Scientist: What is the target, and where does the binder sit?

Colleague: It is the cell division protein FtsH from Planctomycetota, possibly just one domain. The site spans helices and loops, mixing nonpolar and charged side chains.

Scientist: The target sequence is: MNTPERSQEICTAYHEAGHAVIALVFERPVQKVSILPDQRRLGHCELRKGVSRASQDRLEADILILLAGVVAEAIHSGTYNWTGAAMDLQSVRRLAVMRSGQGQADKLTRRLLAKTEHLLQQTRNWNAVEQIAAELIAKKSLSGRAARHYFEQMAK

The starting design, a 68-residue minibinder, is: DEKYTDFQLPILIHIKILELAEKDPKEARKLFKKLIKIADEKGVTEAKKFILSNPKYKKVYDKVMEED

Structure prediction before any mutation:
Amino acid sequence: MNTPERSQEICTAYHEAGHAVIALVFERPVQKVSILPDQRRLGHCELRKGVSRASQDRLEADILILLAGVVAEAIHSGTYNWTGAAMDLQSVRRLAVMRSGQGQADKLTRRLLAKTEHLLQQTRNWNAVEQIAAELIAKKSLSGRAARHYFEQMAK
Amino acid sequence: DEKYTDFQLPILIHIKILELAEKDPKEARKLFKKLIKIADEKGVTEAKKFILSNPKYKKVYDKVMEED
Repeated sequence: MNTPERSQEICTAYHEAGHAVIALVFERPVQKVSILPDQRRLGHCELRKGVSRASQDRLEADILILLAGVVAEAIHSGTYNWTGAAMDLQSVRRLAVMRSGQGQADKLTRRLLAKTEHLLQQTRNWNAVEQIAAELIAKKSLSGRAARHYFEQMAK
Repeated sequence: DEKYTDFQLPILIHIKILELAEKDPKEARKLFKKLIKIADEKGVTEAKKFILSNPKYKKVYDKVMEED
């Protein structure tokens, strides 16, 4: 039985691993993956900053990456973390409006959420999530190079 | 039964609550707190019933469940 603090740490690890794996699926740079409170913004922010005025395909990938955190956490825990999801979902909403306009943003978001779930449930991708989450639980952070290594090992 | 998995529905509803927060932050905070409380105490099924019992929130739910 894990302590409450350890259980939250495990859920955070799956959240960040989800972001990293889907970013790697779309060959986006992953600078660092971390569950430390003062460092989580660096990994997350690097991905978000790389999305300024990108092509339509890049915006779609960014939405998938943002959704991947909350979806991976939910797959692992069986529950939805409302508080932990809020910032990512604010960004998803903004990007969906930018990508498809106000009238189509909900439809786009539904489609991309289903795609995120599908991608994360592919065995190769989920194995990478579990491996990266395990390393985050043990070490608290990983370089982008280490995360890519684990992702590519699961491809074999 | 459902068109969406158990994870998709709360995520989509959460996004609509964040949209509401831009226009009516007090109402969005009330809804968010109440949904979390109901879900924690009584489960997701009761949170769904609460949404469906309010015409404003039911409109959000129906839009989330609908596909073109």

Colleague: All structures and outcomes here are computed, and no measurement confirms which way any substitution shifts binding.

Scientist: Each step changes the binder and is compared with the running best. What do Q8E, L12Q and D68N do?

Colleague: Together they are computed to be unfavorable, with no reliable placement of the binder. In its first helix, Q8 originally hydrogen-bonds to target E117 and L12 rests against target R110 and L113, while terminal D68 touches target K107. Charge repulsion at E117 and lost nonpolar packing are plausible causes.

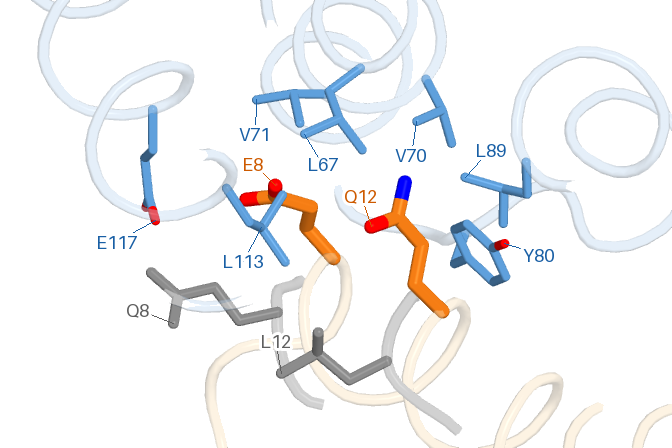
Q8E and L12Q are overlaid on the earlier pose near target L113 and E117, with old side chains gray, new ones orange and target residues blue. Each close-up shows one of several predicted models, with close polar atoms joined by dashes; the discussion ignores those that don't recur across predictions.

Scientist: What about F7K with D68E?

Colleague: The predicted effect is negative, and the binding position becomes uncertain. Binder F7 normally covers target A74, I75 and G78, a nonpolar patch that probably suits lysine poorly, although D68E may contribute.

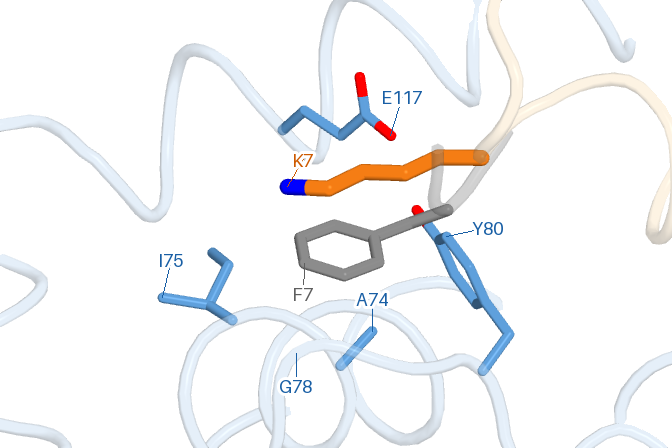
F7K is shown beside target A74, I75 and G78.

Scientist: And Q8F with I11T?

Colleague: The modelled interface deteriorates, leaving no dependable structure. Binder I11 starts among target V70, Y80, L89 and L113, where threonine may be too small and polar. Phenylalanine also cannot reproduce Q8's hydrogen bond to target E117.

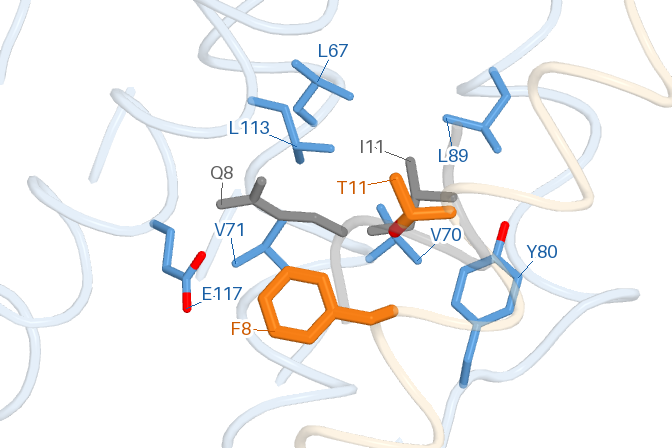
Q8F and I11T are overlaid on the earlier pose near target V70, L113 and E117.

Scientist: How does E19A fare?

Colleague: It is predicted to be damaging, with the new contacts uncertain. Binder E19 lies against target R93 and hydrogen-bonds to target Q102. Those interactions apparently outweigh any repulsion from target D106.

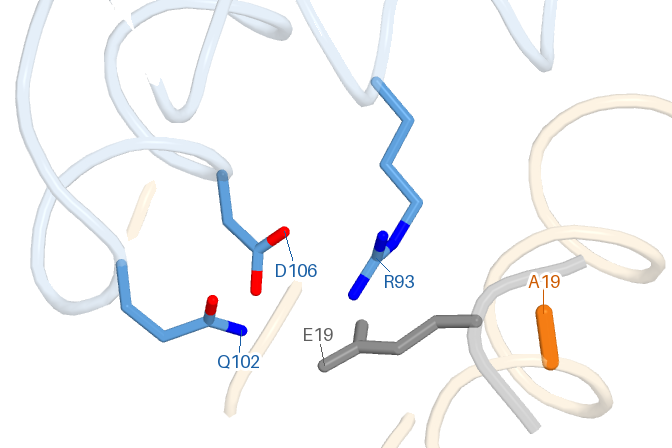
E19A is overlaid on the earlier pose near target R93, Q102 and D106.

Scientist: What happens with L18W?

Colleague: The substitution is computed to be unfavorable. Binder L18 fits against target L89 and Q90, and tryptophan's double ring may be the wrong shape there, though no trustworthy structure shows this.

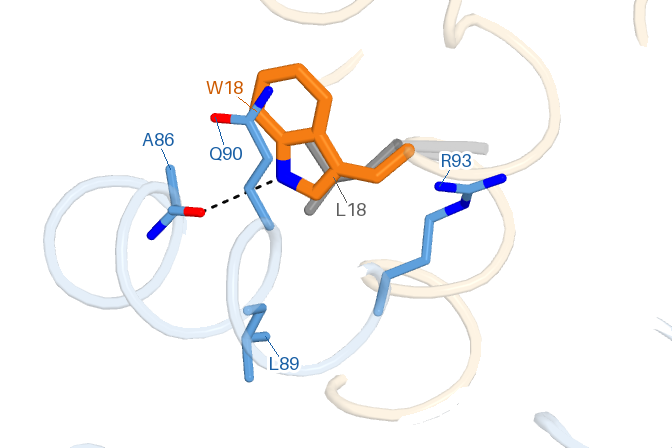
L18W appears with target A86, L89 and Q90.

Scientist: And I11W?

Colleague: Its predicted effect is negative, and the binder has no clear placement. The nonpolar pocket between target V70, Y80, L89 and L113 probably lacks room for tryptophan.

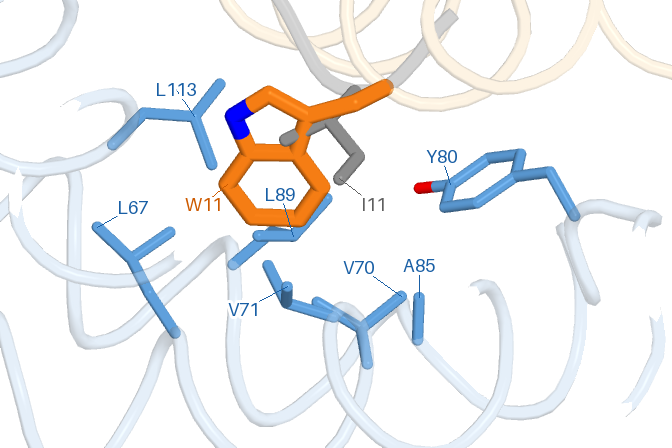
I11W is overlaid on the earlier pose among target V70, Y80, L89 and L113.

Scientist: What do I15L, L18T and E19Q do together?

Colleague: They are predicted to be damaging. The original residues meet target L89, Q90, R93 and Q102, while their replacements cannot be located reliably. Less nonpolar surface at binder position 18 or the lost charge at 19 could be responsible.

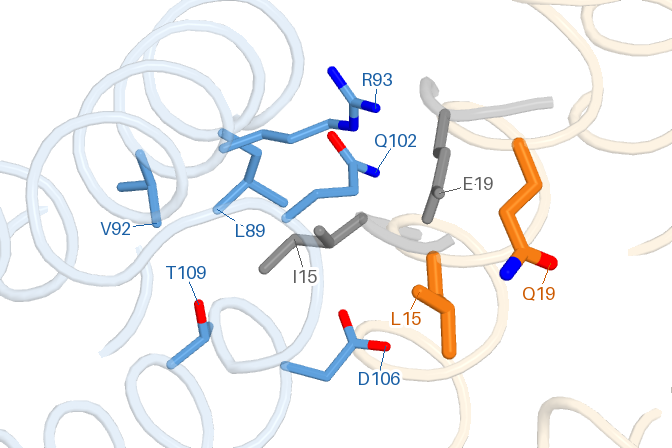
I15L and E19Q are overlaid on the earlier pose near target L89, R93 and Q102.

Scientist: How about Q8V with K63Y?

Colleague: The pair is predicted to be tolerated, without gain, and is not kept. Binder V8 still touches target L113 but lacks the hydrogen bond to target E117. In the binder's fourth helix, Y63 adds packing on target D106 and R110 and a bond to the D106 backbone, while binder Y4 stops packing against R110. Gains and losses may cancel.

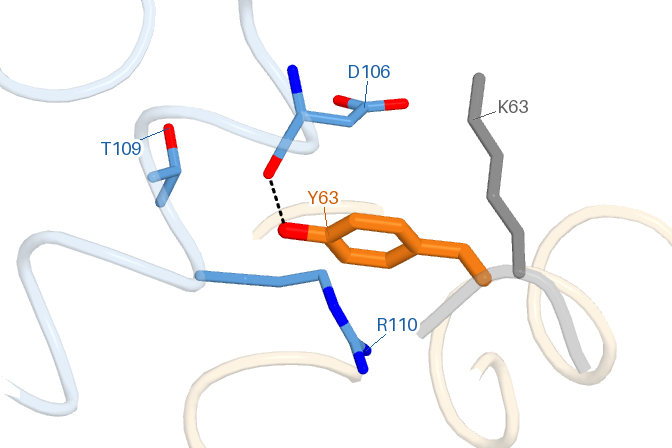
K63Y is shown with target D106, T109 and R110.

Scientist: And K63I?

Colleague: The predicted effect is neutral, so the starting design remains the running best. Binder K63's backbone hydrogen bond to target R110 gives way to glancing contacts with target D106 and R110, suggesting that this bond matters little.

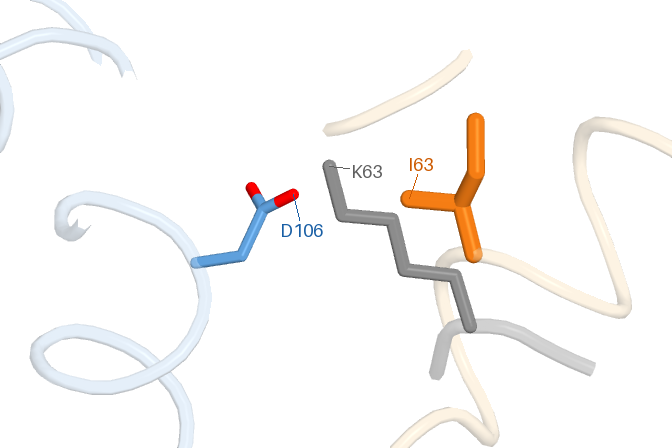
K63I appears beside target D106.

Scientist: What does P10M do?

Colleague: The modelled interface improves, and P10M is carried forward. Binder P10 leans on target Y80 and W82; methionine keeps the W82 contact and adds a backbone hydrogen bond to Y80. Removing proline, which lacks an amide hydrogen and constrains the backbone, may let the first helix settle better. That apparently outweighs binder T5 losing target E117 and binder F7 losing target I75.

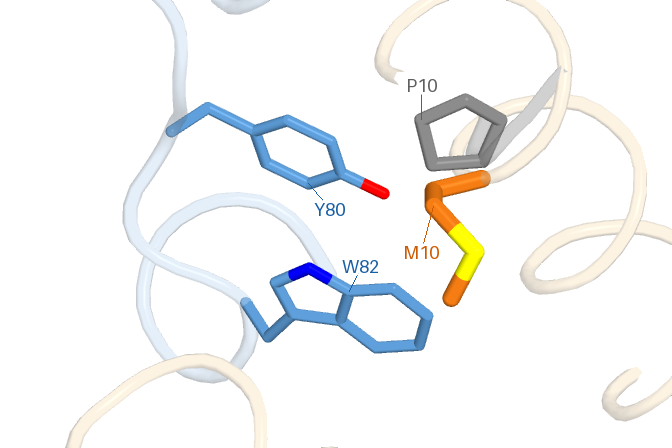
P10M is shown against target Y80 and W82.

Scientist: What about H14Q, K16E and L18Y?

Colleague: This step is predicted to be highly advantageous and becomes the running best. Binder Q14 retains histidine's hydrogen bond to target Y80 and adds one to the backbone of target W82. Binder Y18 keeps target L89 and Q90 and also reaches A86. Elsewhere, binder I11 gains a backbone bond to target Y80.

Binder E16 trades a salt bridge with target D106 for a like-charge pairing, but binder K63 now bridges to D106, perhaps compensating. No single substitution can take the credit.

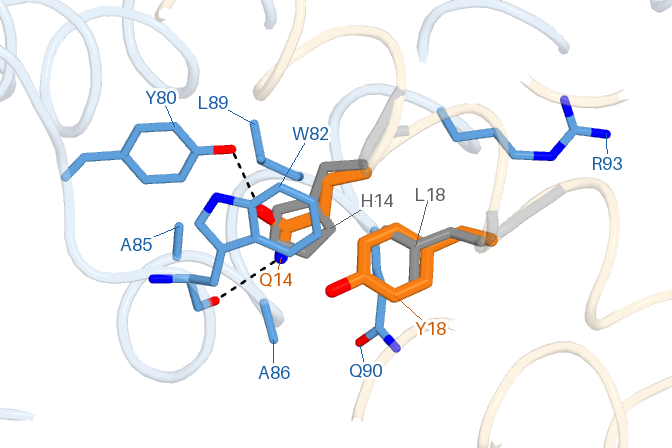
H14Q and L18Y appear with target Y80, W82, A86, L89 and Q90.

Scientist: And I15L with I36V?

Colleague: The combination is computed to be favorable, and both are kept. Binder residue 15 stays on target L89 but shifts from target R93 to V92, plausibly a better nonpolar match. In the second helix, V36 preserves contact with target W82, and D40 gains packing on target N81. The K63 salt bridge and binder Q8's packing on target E117 disappear. I15L also belongs to an earlier unfavorable trio, so a group's outcome need not apply to each member.

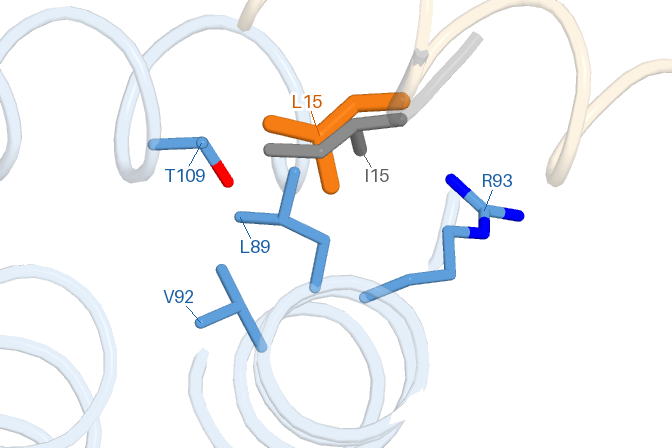
I15L is shown near target L89, V92 and R93.

Scientist: What does F7K do by itself?

Colleague: The modelled interface deteriorates sharply, with no credible placement. Binder F7 now rests on target A74 and E117. Lysine might seem a good partner for that glutamate, but the ring's packing appears to be worth much more.

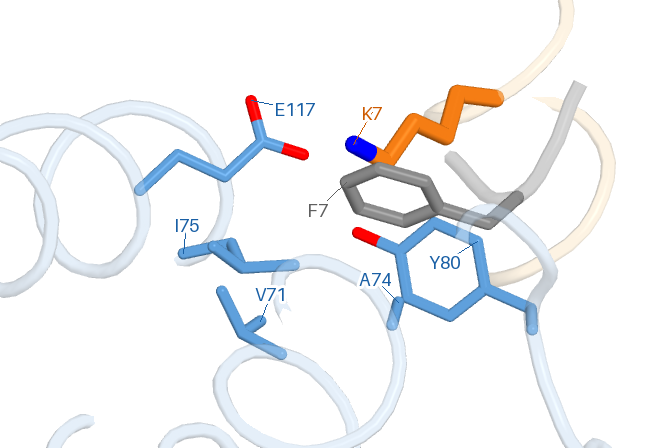
F7K appears beside target A74, I75 and E117.

Scientist: How do I11V, I13E and D68N fare?

Colleague: Their predicted effect is strongly negative, and the new geometry is unclear. Valine may underfill the pocket around binder I11, glutamate puts charge where binder I13 meets target W82, and asparagine cannot keep binder D68's current salt bridge with target R110. Any of these could contribute.

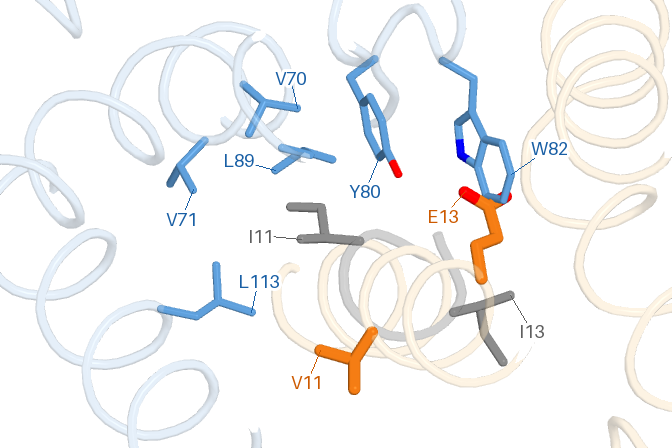
I11V and I13E are overlaid on the earlier pose near target V70, W82 and L113.

Scientist: What about D40F, K63Q and V64I?

Colleague: They are computed to be very unfavorable, without a reliable complex. Binder D40 hydrogen-bonds to target N81 and T83 and the backbone of W82 and T83, a network phenylalanine's side chain cannot sustain. Binder K63 and V64 only graze the target, making D40F the likeliest cause, though it is not isolated.

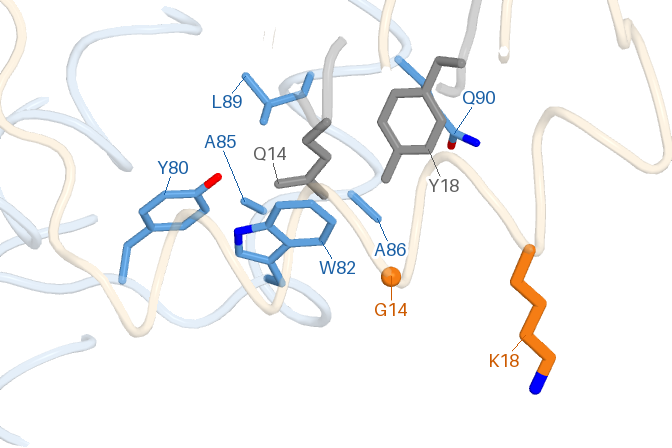
Q14G and Y18K are overlaid on the earlier pose near target Y80, W82 and L89.

Scientist: One step belongs just before that one, from the same running best. What do Q14G, Y18K and V44H do?

Colleague: They are predicted to be severely damaging, leaving the placement uncertain. Glycine removes binder Q14's side-chain bonds to target Y80 and W82 and may loosen the helix. Lysine replaces the ring covering target A86, L89 and Q90. Histidine may fit poorly where V44, in the binder's third helix, meets target T79 and Y80.

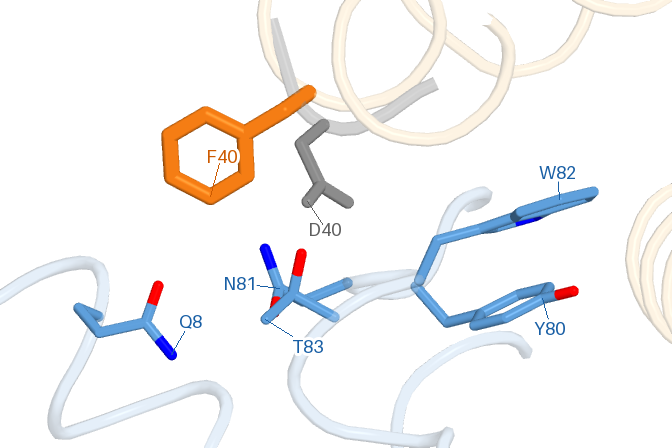
D40F is overlaid on the earlier pose near target N81, W82 and T83.

Scientist: And Q14E, L15A and V44I?

Colleague: The modelled interface deteriorates greatly, with no dependable arrangement. Glutamate lacks glutamine's hydrogen-bond donor near target Y80 and W82, alanine probably falls short of target L89 and V92, and isoleucine may crowd target T79. Their effects cannot be separated.

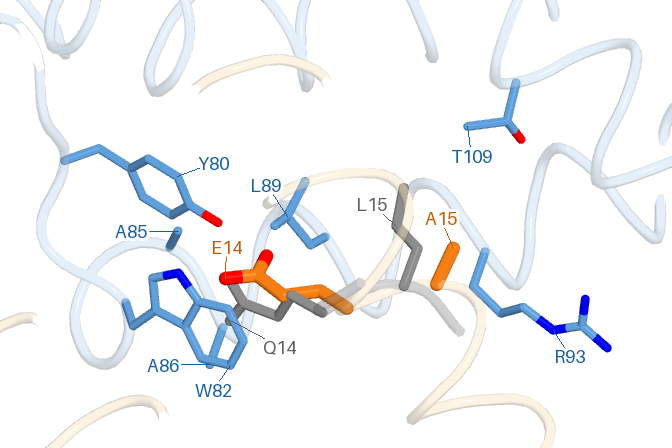
Q14E and L15A are overlaid on the earlier pose near target Y80, W82 and L89.

Scientist: What does V36R do?

Colleague: It is predicted to be tolerated, and the running best stays unchanged. Arginine keeps valine's contact with target W82 and adds target T83, perhaps because its hydrocarbon stem supplies similar packing.

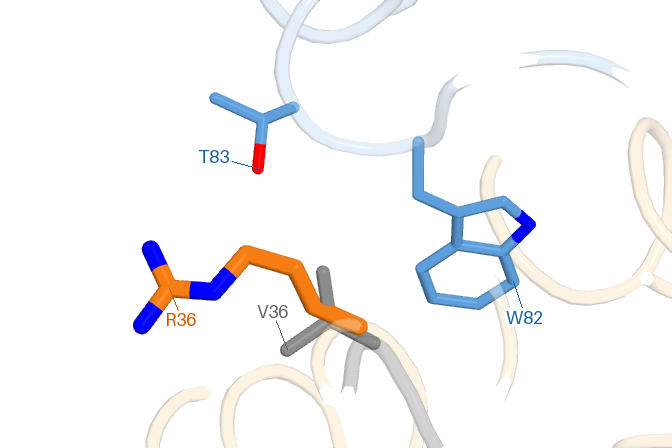
V36R is shown with target W82 and T83.

Scientist: Which design is best overall?

Colleague: The one carrying P10M, H14Q, I15L, K16E, L18Y and I36V is computed to be far more favorable than the start, with a confidently modelled interface. Its sequence is: DEKYTDFQLMILIQLEIYELAEKDPKEARKLFKKLVKIADEKGVTEAKKFILSNPKYKKVYDKVMEED

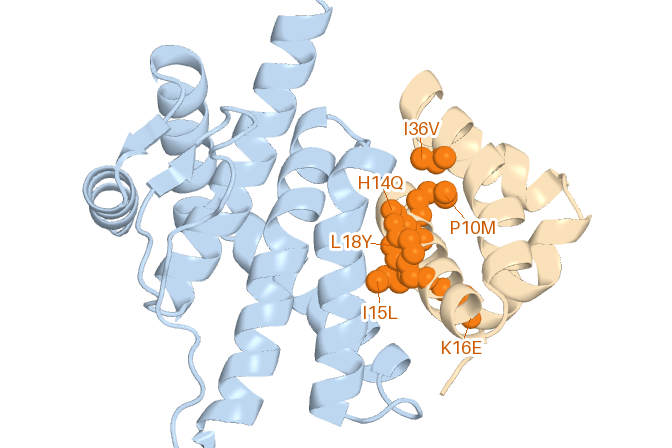
The whole complex shows the target in pale blue, the binder in pale orange and the substituted side chains as orange spheres.

Scientist: What does this target want from a binder?

Colleague: The predictions favor a closely fitted nonpolar face on the first helix: an aromatic ring at 7, isoleucine at 11 in the pocket by target V70 and L113, and leucine at 15 and tyrosine at 18 around target L89. Near target Y80 to T83, they favor methionine over proline at 10, with hydrogen bonding from binder Q14 and D40 and packing from V44. Acidic binder residues 19 and 22 pair with target R93. Several of these preferences rest only on contacts or grouped substitutions.

Binder positions 36 and 63 appear permissive. The predictions argue against lysine at 7, tryptophan at 11 or 18 and alanine at 19, and more tentatively against shrinking 11 or 15 or disturbing the hydrogen bonds at 14 and 40.